The target is Ribonuclease P protein component 1 from Nitrososphaerota.

Target sequence, possibly one domain of the protein: MKEVLKKTMITPKNILSHELIGLSATIITSPQPTILGLSGTIIFETKNMLTLRTSAGPKKISKISAEKMRVLLPSSACFIRGPSLIGRPEDRVARTH

Starting minibinder sequence: DPKEEMEKLFDEMLEIIKASKKEEKYYRKKLKRIVKHPKKPRVISFADFAAGLERNAKAKGGVSEKELKKYRKVAKKLLKVLQ

Predicted starting complex, target first:
């Protein structure tokens, strides 16, 4: 009864086309020193931006600026390049096949 | 009216997880995109979307496990309306 909703398991292979809201992320590499090491929950995603809820409040960052991010998955972790996330999830699947 | 039922159920989901006004606006836009493709969204199903909202509510805190169980039941009802 509790498992009525059929949801897709998030894996490193499908994360670029998955719902990112609620995942924990940390910025590992960026040309902007002010966001290096920034960590929080992804709470909003637009075409070009992510908003992370951090201990200092919401921080809006560009996907391009997040050259490498560590994203925590239920049983693993995944590294994502922010430029790979450009576009909305539904649009990214059409590009990445 | 299926659209009225969908909106009522989604309002209930948002109330249970204590979504902010900004979150509600953002989530409604995403729901509209999901339902525009009644056959299937190519990337994000309603189930994956609802799981993301729950994940964020858990991370934010302030929502009990009893409330999350209720959220999932309401989300199940909404999924049936979308089918």

All structures and outcomes here are computed predictions rather than measurements, and real binding may differ.

## Trial 1: positions 23 and 50

Problem: What do E23L and A50G do to the starting binder, the first parent?

Solution: They bring a large predicted loss, and the parent stays. Binder E23 in helix 2 rests against target F44, while A50 in helix 3 grazes target L5. The variant has no reliable placement, so contacts cannot explain the result, although glycine may destabilize helix 3.

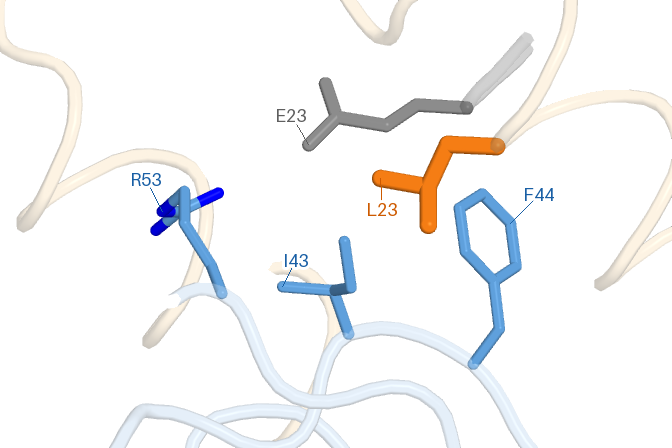
E23L near target I43, F44 and R53, with the old side chain gray, the new one orange and target residues blue. In every panel, a dashed line is a polar contact in that particular model; only those that persist from model to model count as bonds in the text.

## Trial 2: positions 43 and 44

Problem: How does the binder fare with V43P and I44L in helix 3?

Solution: It scores about level with the parent, and neither change is kept. Binder V43 touches target E90, and I44 lies against target H18, E19 and P89. Neither replacement holds a steady contact, which suggests that the original contacts contribute little.

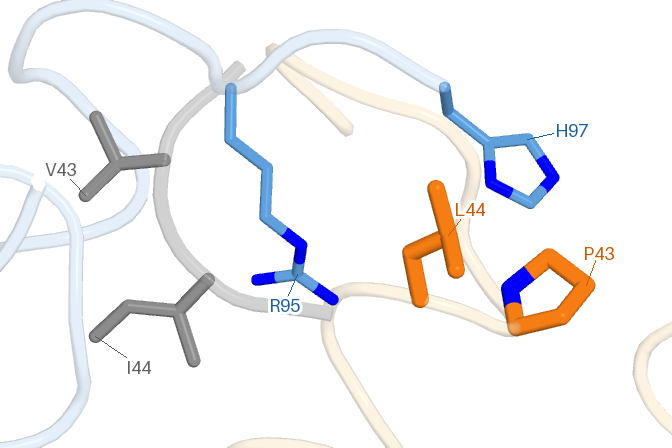
V43P and I44L with target R95 and H97, the old binder overlaid on the new pose.

## Trial 3: positions 26 and 45

Problem: What follows from Y26V in helix 2 and S45L in helix 3?

Solution: A predicted gain makes this the new parent. Binder Y26 touches target I21, F44 and E45 and hydrogen bonds to the E45 backbone; valine keeps only F44. Leucine at 45 reaches target E90 and V93, where serine has no lasting contact.

The binder also shifts. Its I44 leaves its former partners, while its Y27 settles against target I21 and F44 and hydrogen bonds to the target's I43 backbone. The smaller valine may make room for Y27 as leucine adds nonpolar contact, but the two effects cannot be separated.

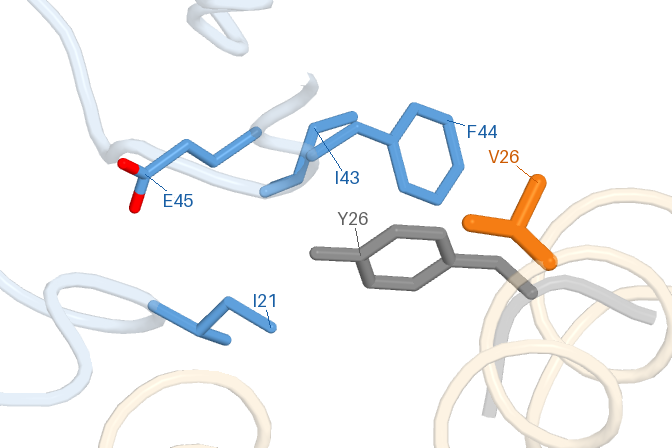
Y26V beside target I21, I43, F44 and E45.

## Trial 4: positions 48 and 56

Problem: What happens when helix 3 takes D48S and N56E?

Solution: The variant scores far below the parent and is dropped. Binder S48 retains aspartate's hydrogen bonds to target H18 and the E19 backbone, but not its packing. At binder 56, a hydrogen bond to target R53 becomes a salt bridge, with added contact to target I21 and I43. Binder Y27 loses its contacts in that same area, perhaps displaced by the longer glutamate.

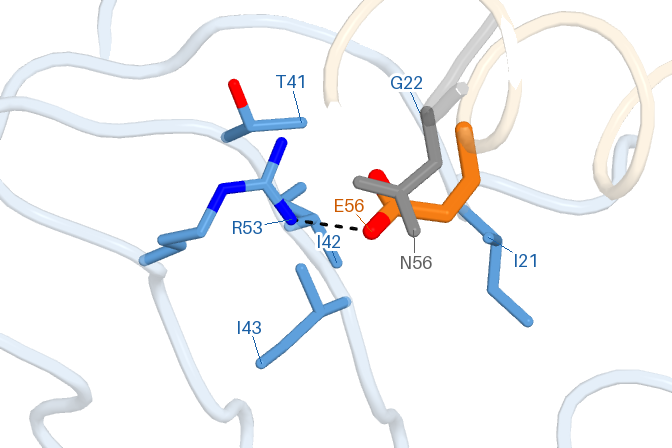
N56E among target I21, I43 and R53.

## Trial 5: positions 26 and 27

Problem: How do V26Y and Y27F compare with the parent?

Solution: They give a predicted loss and are not kept. Binder Y26 recovers its original contacts, but F27, lacking a hydroxyl, cannot bond to the target's I43 backbone and touches only I21. Binder F49 and L53 also leave target I21. Tyrosine at 26 apparently does not substitute for tyrosine at 27.

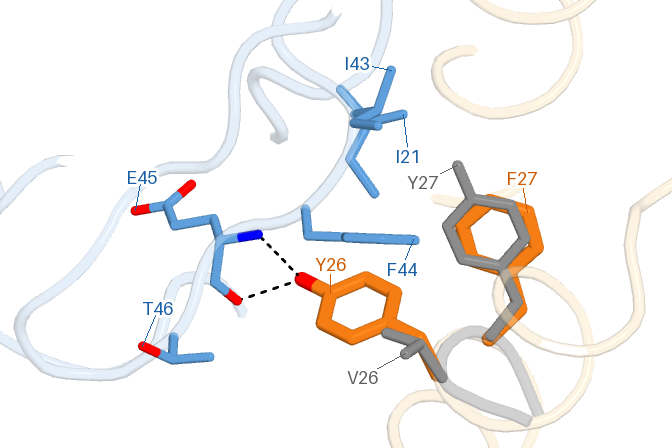
V26Y and Y27F beside target I21, I43, F44 and E45.

## Trial 6: positions 48 and 55

Problem: What is the effect of D48K with R55Y?

Solution: The predicted loss is large, so the parent stands. Binder D48 hydrogen bonds to target H18 and the E19 backbone. Binder R55 bonds to the backbone of target E19 and I21 and lies along G22 and L23. The variant cannot be placed with confidence, plausibly because both changes disrupt the polar hold on this target loop.

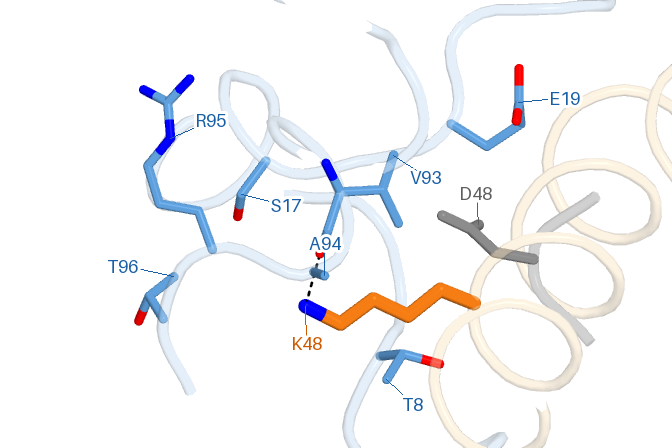
D48K with target T8, S17, E19 and V93.

## Trial 7: positions 45 and 55

Problem: What do two tyrosines, L45Y and R55Y, do in helix 3?

Solution: They score far below the parent and are set aside. No dependable pose emerges. Tyrosine may be too bulky where binder L45 meets target E90 and V93, and at 55 it cannot reproduce arginine's array of hydrogen bond donors. Either change could be responsible.

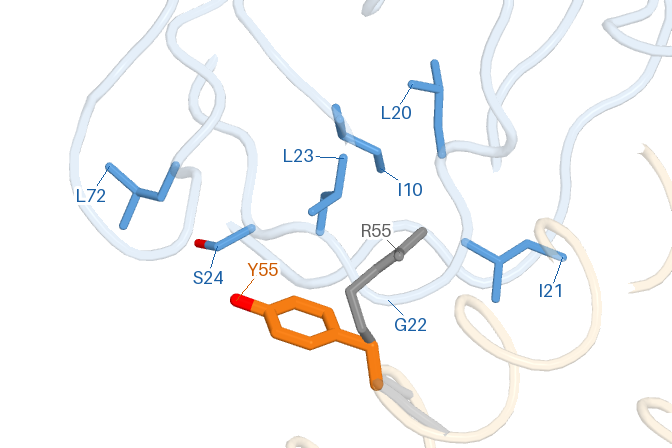
R55Y near target I21, G22 and L23, with the variant overlaid on the parent's pose.

## Trial 8: positions 30 and 56

Problem: Where do K30I and N56Q leave the design?

Solution: It falls far below the parent, which is retained. Binder K30 in helix 2 forms a salt bridge with target E19, whereas isoleucine only brushes target I21 and E90. Binder Q56 gives up asparagine's hydrogen bond to target R53 to lie against I21 and I43. The new packing seems a poor exchange for those polar links.

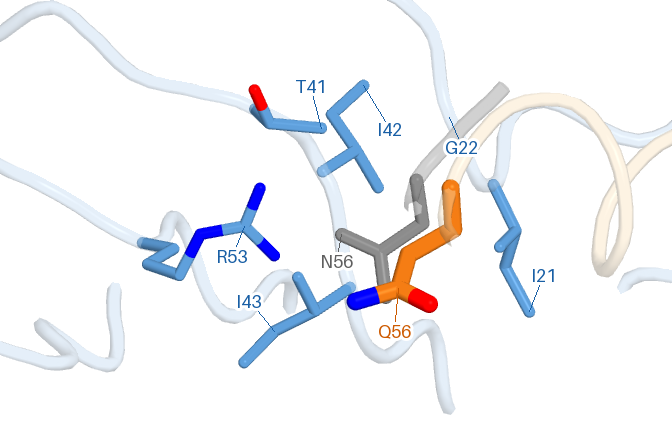
N56Q among target I21, I43 and R53.

## Trial 9: positions 55 and 56

Problem: What comes of the chemically similar replacements R55K and N56Q?

Solution: The result is a large predicted loss, and both are discarded. The variant's placement is uncertain. Lysine keeps the charge but lacks arginine's branched tip for bonding to the target's E19 and I21 backbone, and glutamine may be too long to meet target R53 as asparagine does. Geometry probably matters here as well as chemical class.

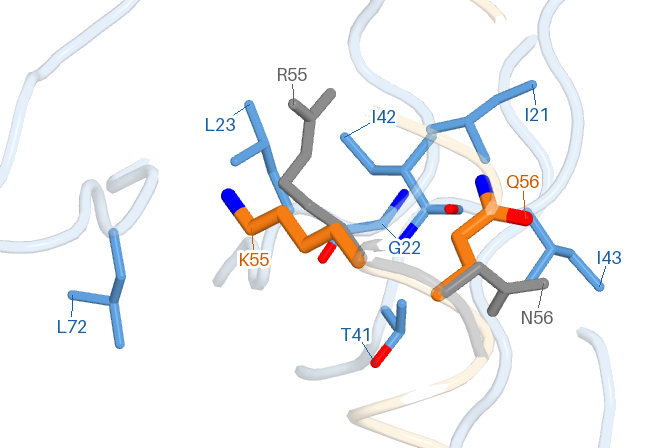
R55K and N56Q near target I21, G22, L23 and I43, with the variant overlaid on the parent's pose.

## Trial 10: positions 27 and 33

Problem: How does the design respond to Y27F and R33S in helix 2?

Solution: It scores below the parent, and neither change carries forward. Binder F27 still touches target F44 but loses I21 and the I43 backbone bond. Binder S33 hydrogen bonds to target R88 and E90, removing both arginine's like-charge encounter with R88 and its salt bridge to E90. That mixed exchange may be unable to offset the missing hydroxyl at 27.

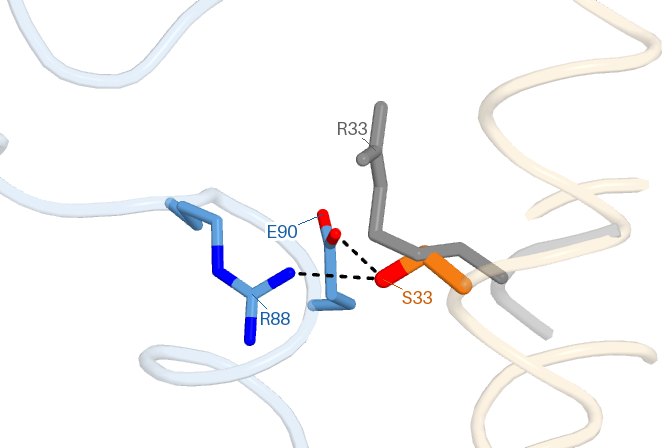
R33S beside target R88 and E90.

## Trial 11: positions 27 and 37

Problem: What does Y27L do alongside the loop change H37R?

Solution: Together they produce a large predicted loss, leaving the parent in place. Binder L27 keeps none of tyrosine's contacts with target I21, I43 and F44. Binder H37 rests on target E90, while arginine only skims A94. Losing the ring at 27 may cost more than losing just the hydroxyl, though H37R could contribute.

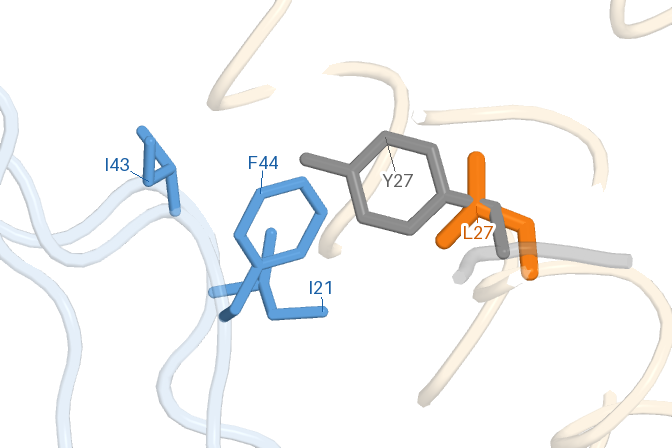
Y27L with target I21, I43 and F44.

## Trial 12: positions 27 and 83

Problem: How do Y27I and Q83Y fare?

Solution: This pair scores far below the parent and is dropped. Isoleucine at binder 27, like leucine, finds no stable partner. The binder's terminal Q83 has only a glancing contact with target M1, which tyrosine loses, so the vacated patch around target I21 and F44 is the likelier cause.

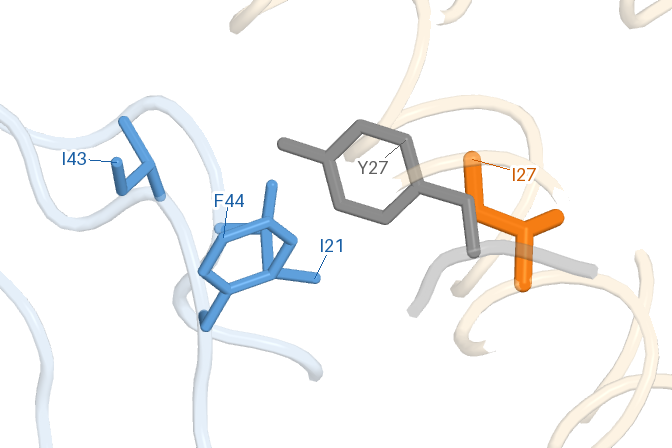
Y27I with target I21, I43 and F44.

## Trial 13: positions 27 and 48

Problem: What happens when Y27L is paired with D48S?

Solution: A large predicted loss follows, and the parent is unchanged. The variant has no trustworthy pose to inspect. Removing the helix 2 ring from target I21 and F44 while shortening the helix 3 side chain at target H18 and E19 may loosen both helices' hold at once.

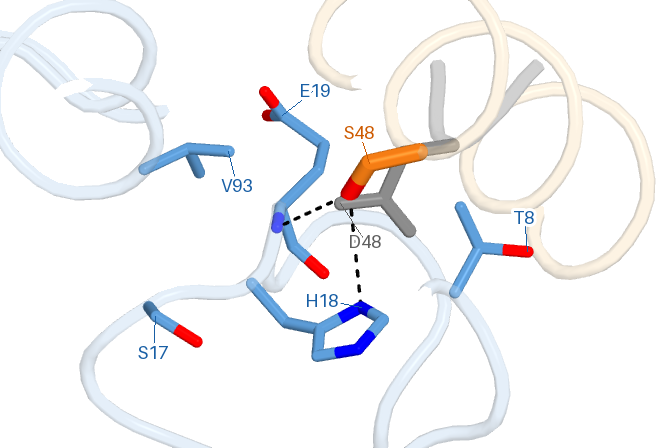
D48S near target S17, H18 and E19.

## Trial 14: positions 26 and 27

Problem: What results from combining V26W with Y27L?

Solution: The variant lands far below the parent and is not kept. Binder W26 reaches target I21 and E45 as well as valine's partner F44, but L27 disengages. Binder K22 also leaves target F44, and binder F49 and L53 leave target I21. Even a large ring at 26 seems unable to replace Y27.

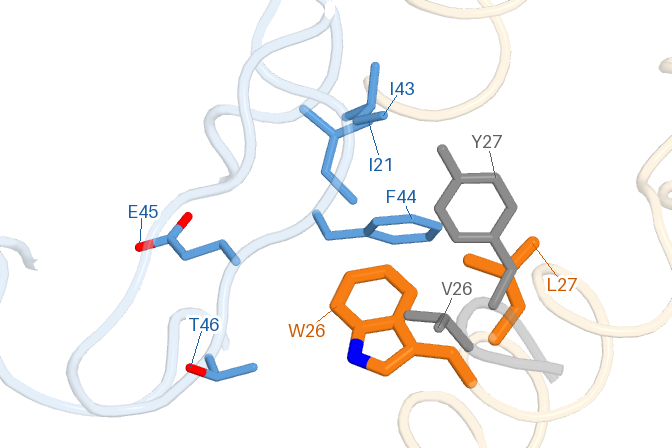
V26W and Y27L beside target I21, I43, F44 and E45.

## Trial 15: positions 48 and 55

Problem: How does the binder score with D48Y and R55Y?

Solution: It scores far below the parent, which stays. As in the other trials replacing binder R55, no convincing pose appears. Bulky rings probably cannot match the hydrogen bonds that binder D48 and R55 make along target H18 to I21, although neither change is tested alone.

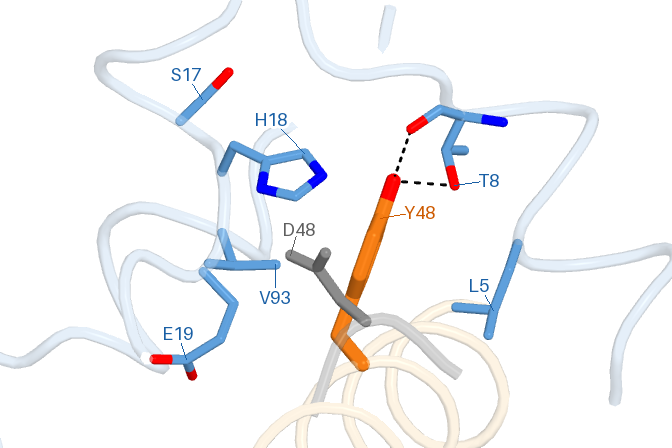
D48Y near target T8, S17, H18 and E19.

## Trial 16: positions 41 and 44

Problem: What do P41K and I44Y do near the start of helix 3?

Solution: They yield a predicted gain, and both enter the parent. Binder I44 only grazes target T8, whereas Y44 lies against target V93 and H97 and hydrogen bonds to H97 and the S17 backbone. Binder K41 brushes target A94 and H97, where proline has no steady contact. Tyrosine's reach and polar tip are the likelier explanation, though its effect is not isolated.

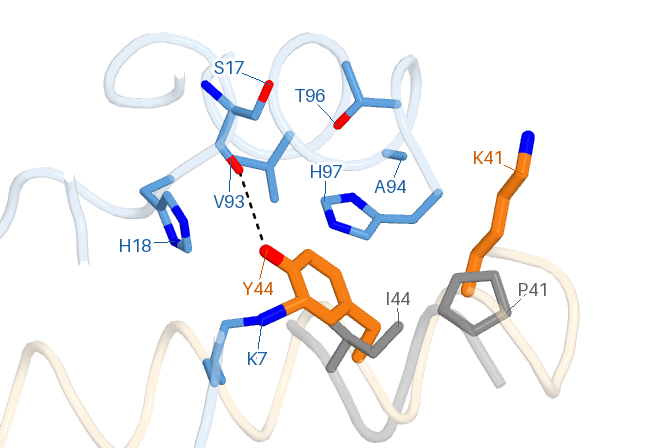
P41K and I44Y with target S17, V93, A94 and H97.

## Trial 17: positions 1 and 30

Problem: What is the effect of D1G with K30R?

Solution: The variant scores above the parent and replaces it. Binder position 1 makes no lasting target contact before or after. Binder R30 keeps lysine's salt bridge to target E19, adds another to E90 and rests against P89. Arginine's broad charged group appears well suited to spanning these acidic side chains, though D1G may also play a part.

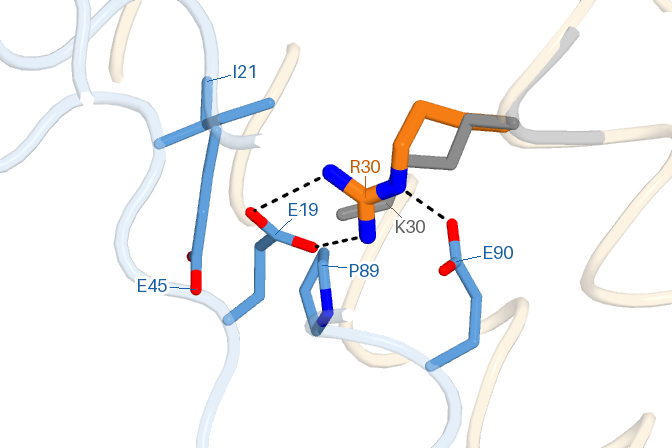
K30R among target E19, P89 and E90.

## Trial 18: positions 52 and 60

Problem: How do G52N and K60E in helix 3 compare with the parent?

Solution: They cause a large predicted loss and are discarded. Binder G52 lightly touches target E19, I21 and G22; asparagine presses against E19 and I21 and bonds to the E19 backbone. Binder E60 adds a salt bridge to lysine's contact with target R53. However, binder Y27 loses target I21 and the I43 backbone bond. A side chain at 52 may wedge the surfaces apart, outweighing the local additions.

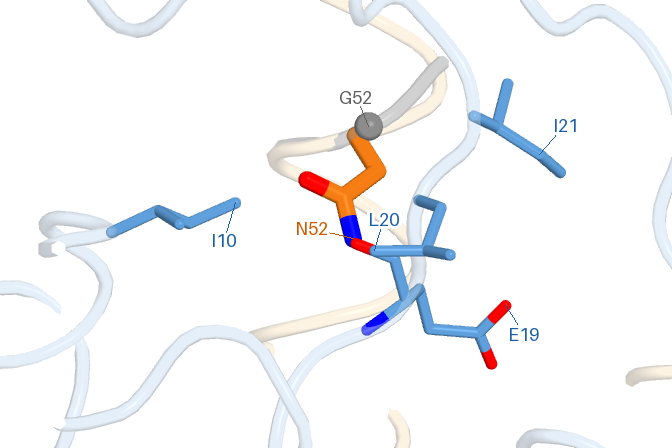
G52N beside target E19, L20 and I21.

## Trial 19: positions 26 and 44

Problem: What follows from V26I and Y44R?

Solution: The variant scores about even with the parent, which is retained. Binder I26 touches target F44 just as valine does. Binder R44 trades tyrosine's contacts with target V93 and H97 for hydrogen bonds to the V93 and A94 backbone, suggesting that either long, polar-tipped side chain can serve.

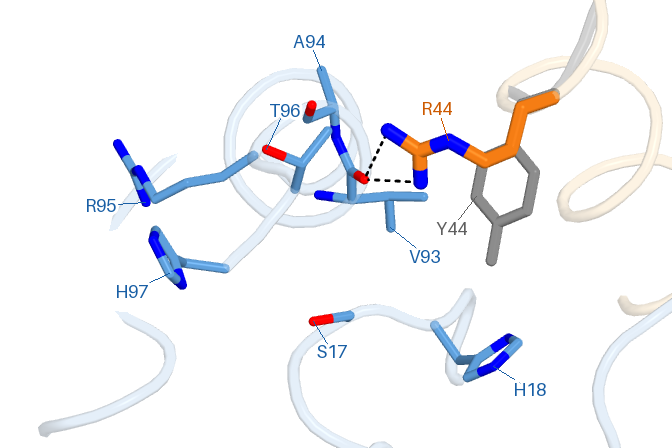
Y44R near target V93, A94 and H97.

## What the predictions favor

The best design comes from trial 17. It carries D1G, Y26V, K30R, P41K, I44Y and S45L, scores far above the start and has a confidently predicted interface.

Final binder sequence: GPKEEMEKLFDEMLEIIKASKKEEKVYRKRLKRIVKHPKKKRVYLFADFAAGLERNAKAKGGVSEKELKKYRKVAKKLLKVLQ

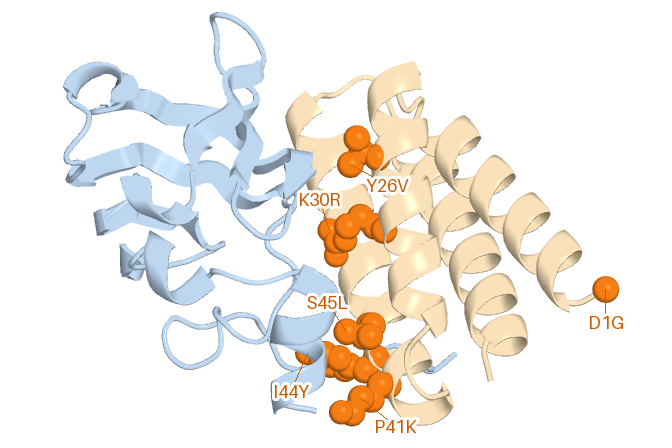
The whole final complex, with the target pale blue, the binder pale orange and side chains that differ from the start as orange spheres.

Because every trial pairs two changes, preferences at single positions are inferences. On binder helix 2, the predictions favor tyrosine at 27, with its ring on target I21 and F44 and its hydroxyl at the I43 backbone. A modest nonpolar neighbor, valine or isoleucine, suits position 26, and arginine at 30 links target E19 and E90.

On binder helix 3, they favor D48 and R55 for hydrogen bonds to the target's H18 to I21 loop, and the short amide of N56 for target R53. Leucine at 45 and tyrosine or arginine at 44 extend the interface toward the target's C-terminus.

The predictions argue against aliphatic residues at binder 27, moving its ring to 26, removing the charge at 30, replacing D48 or R55, and adding bulk at 52 or 56. New contacts, even salt bridges, bring no predicted benefit when binder Y27 loses its place on the target.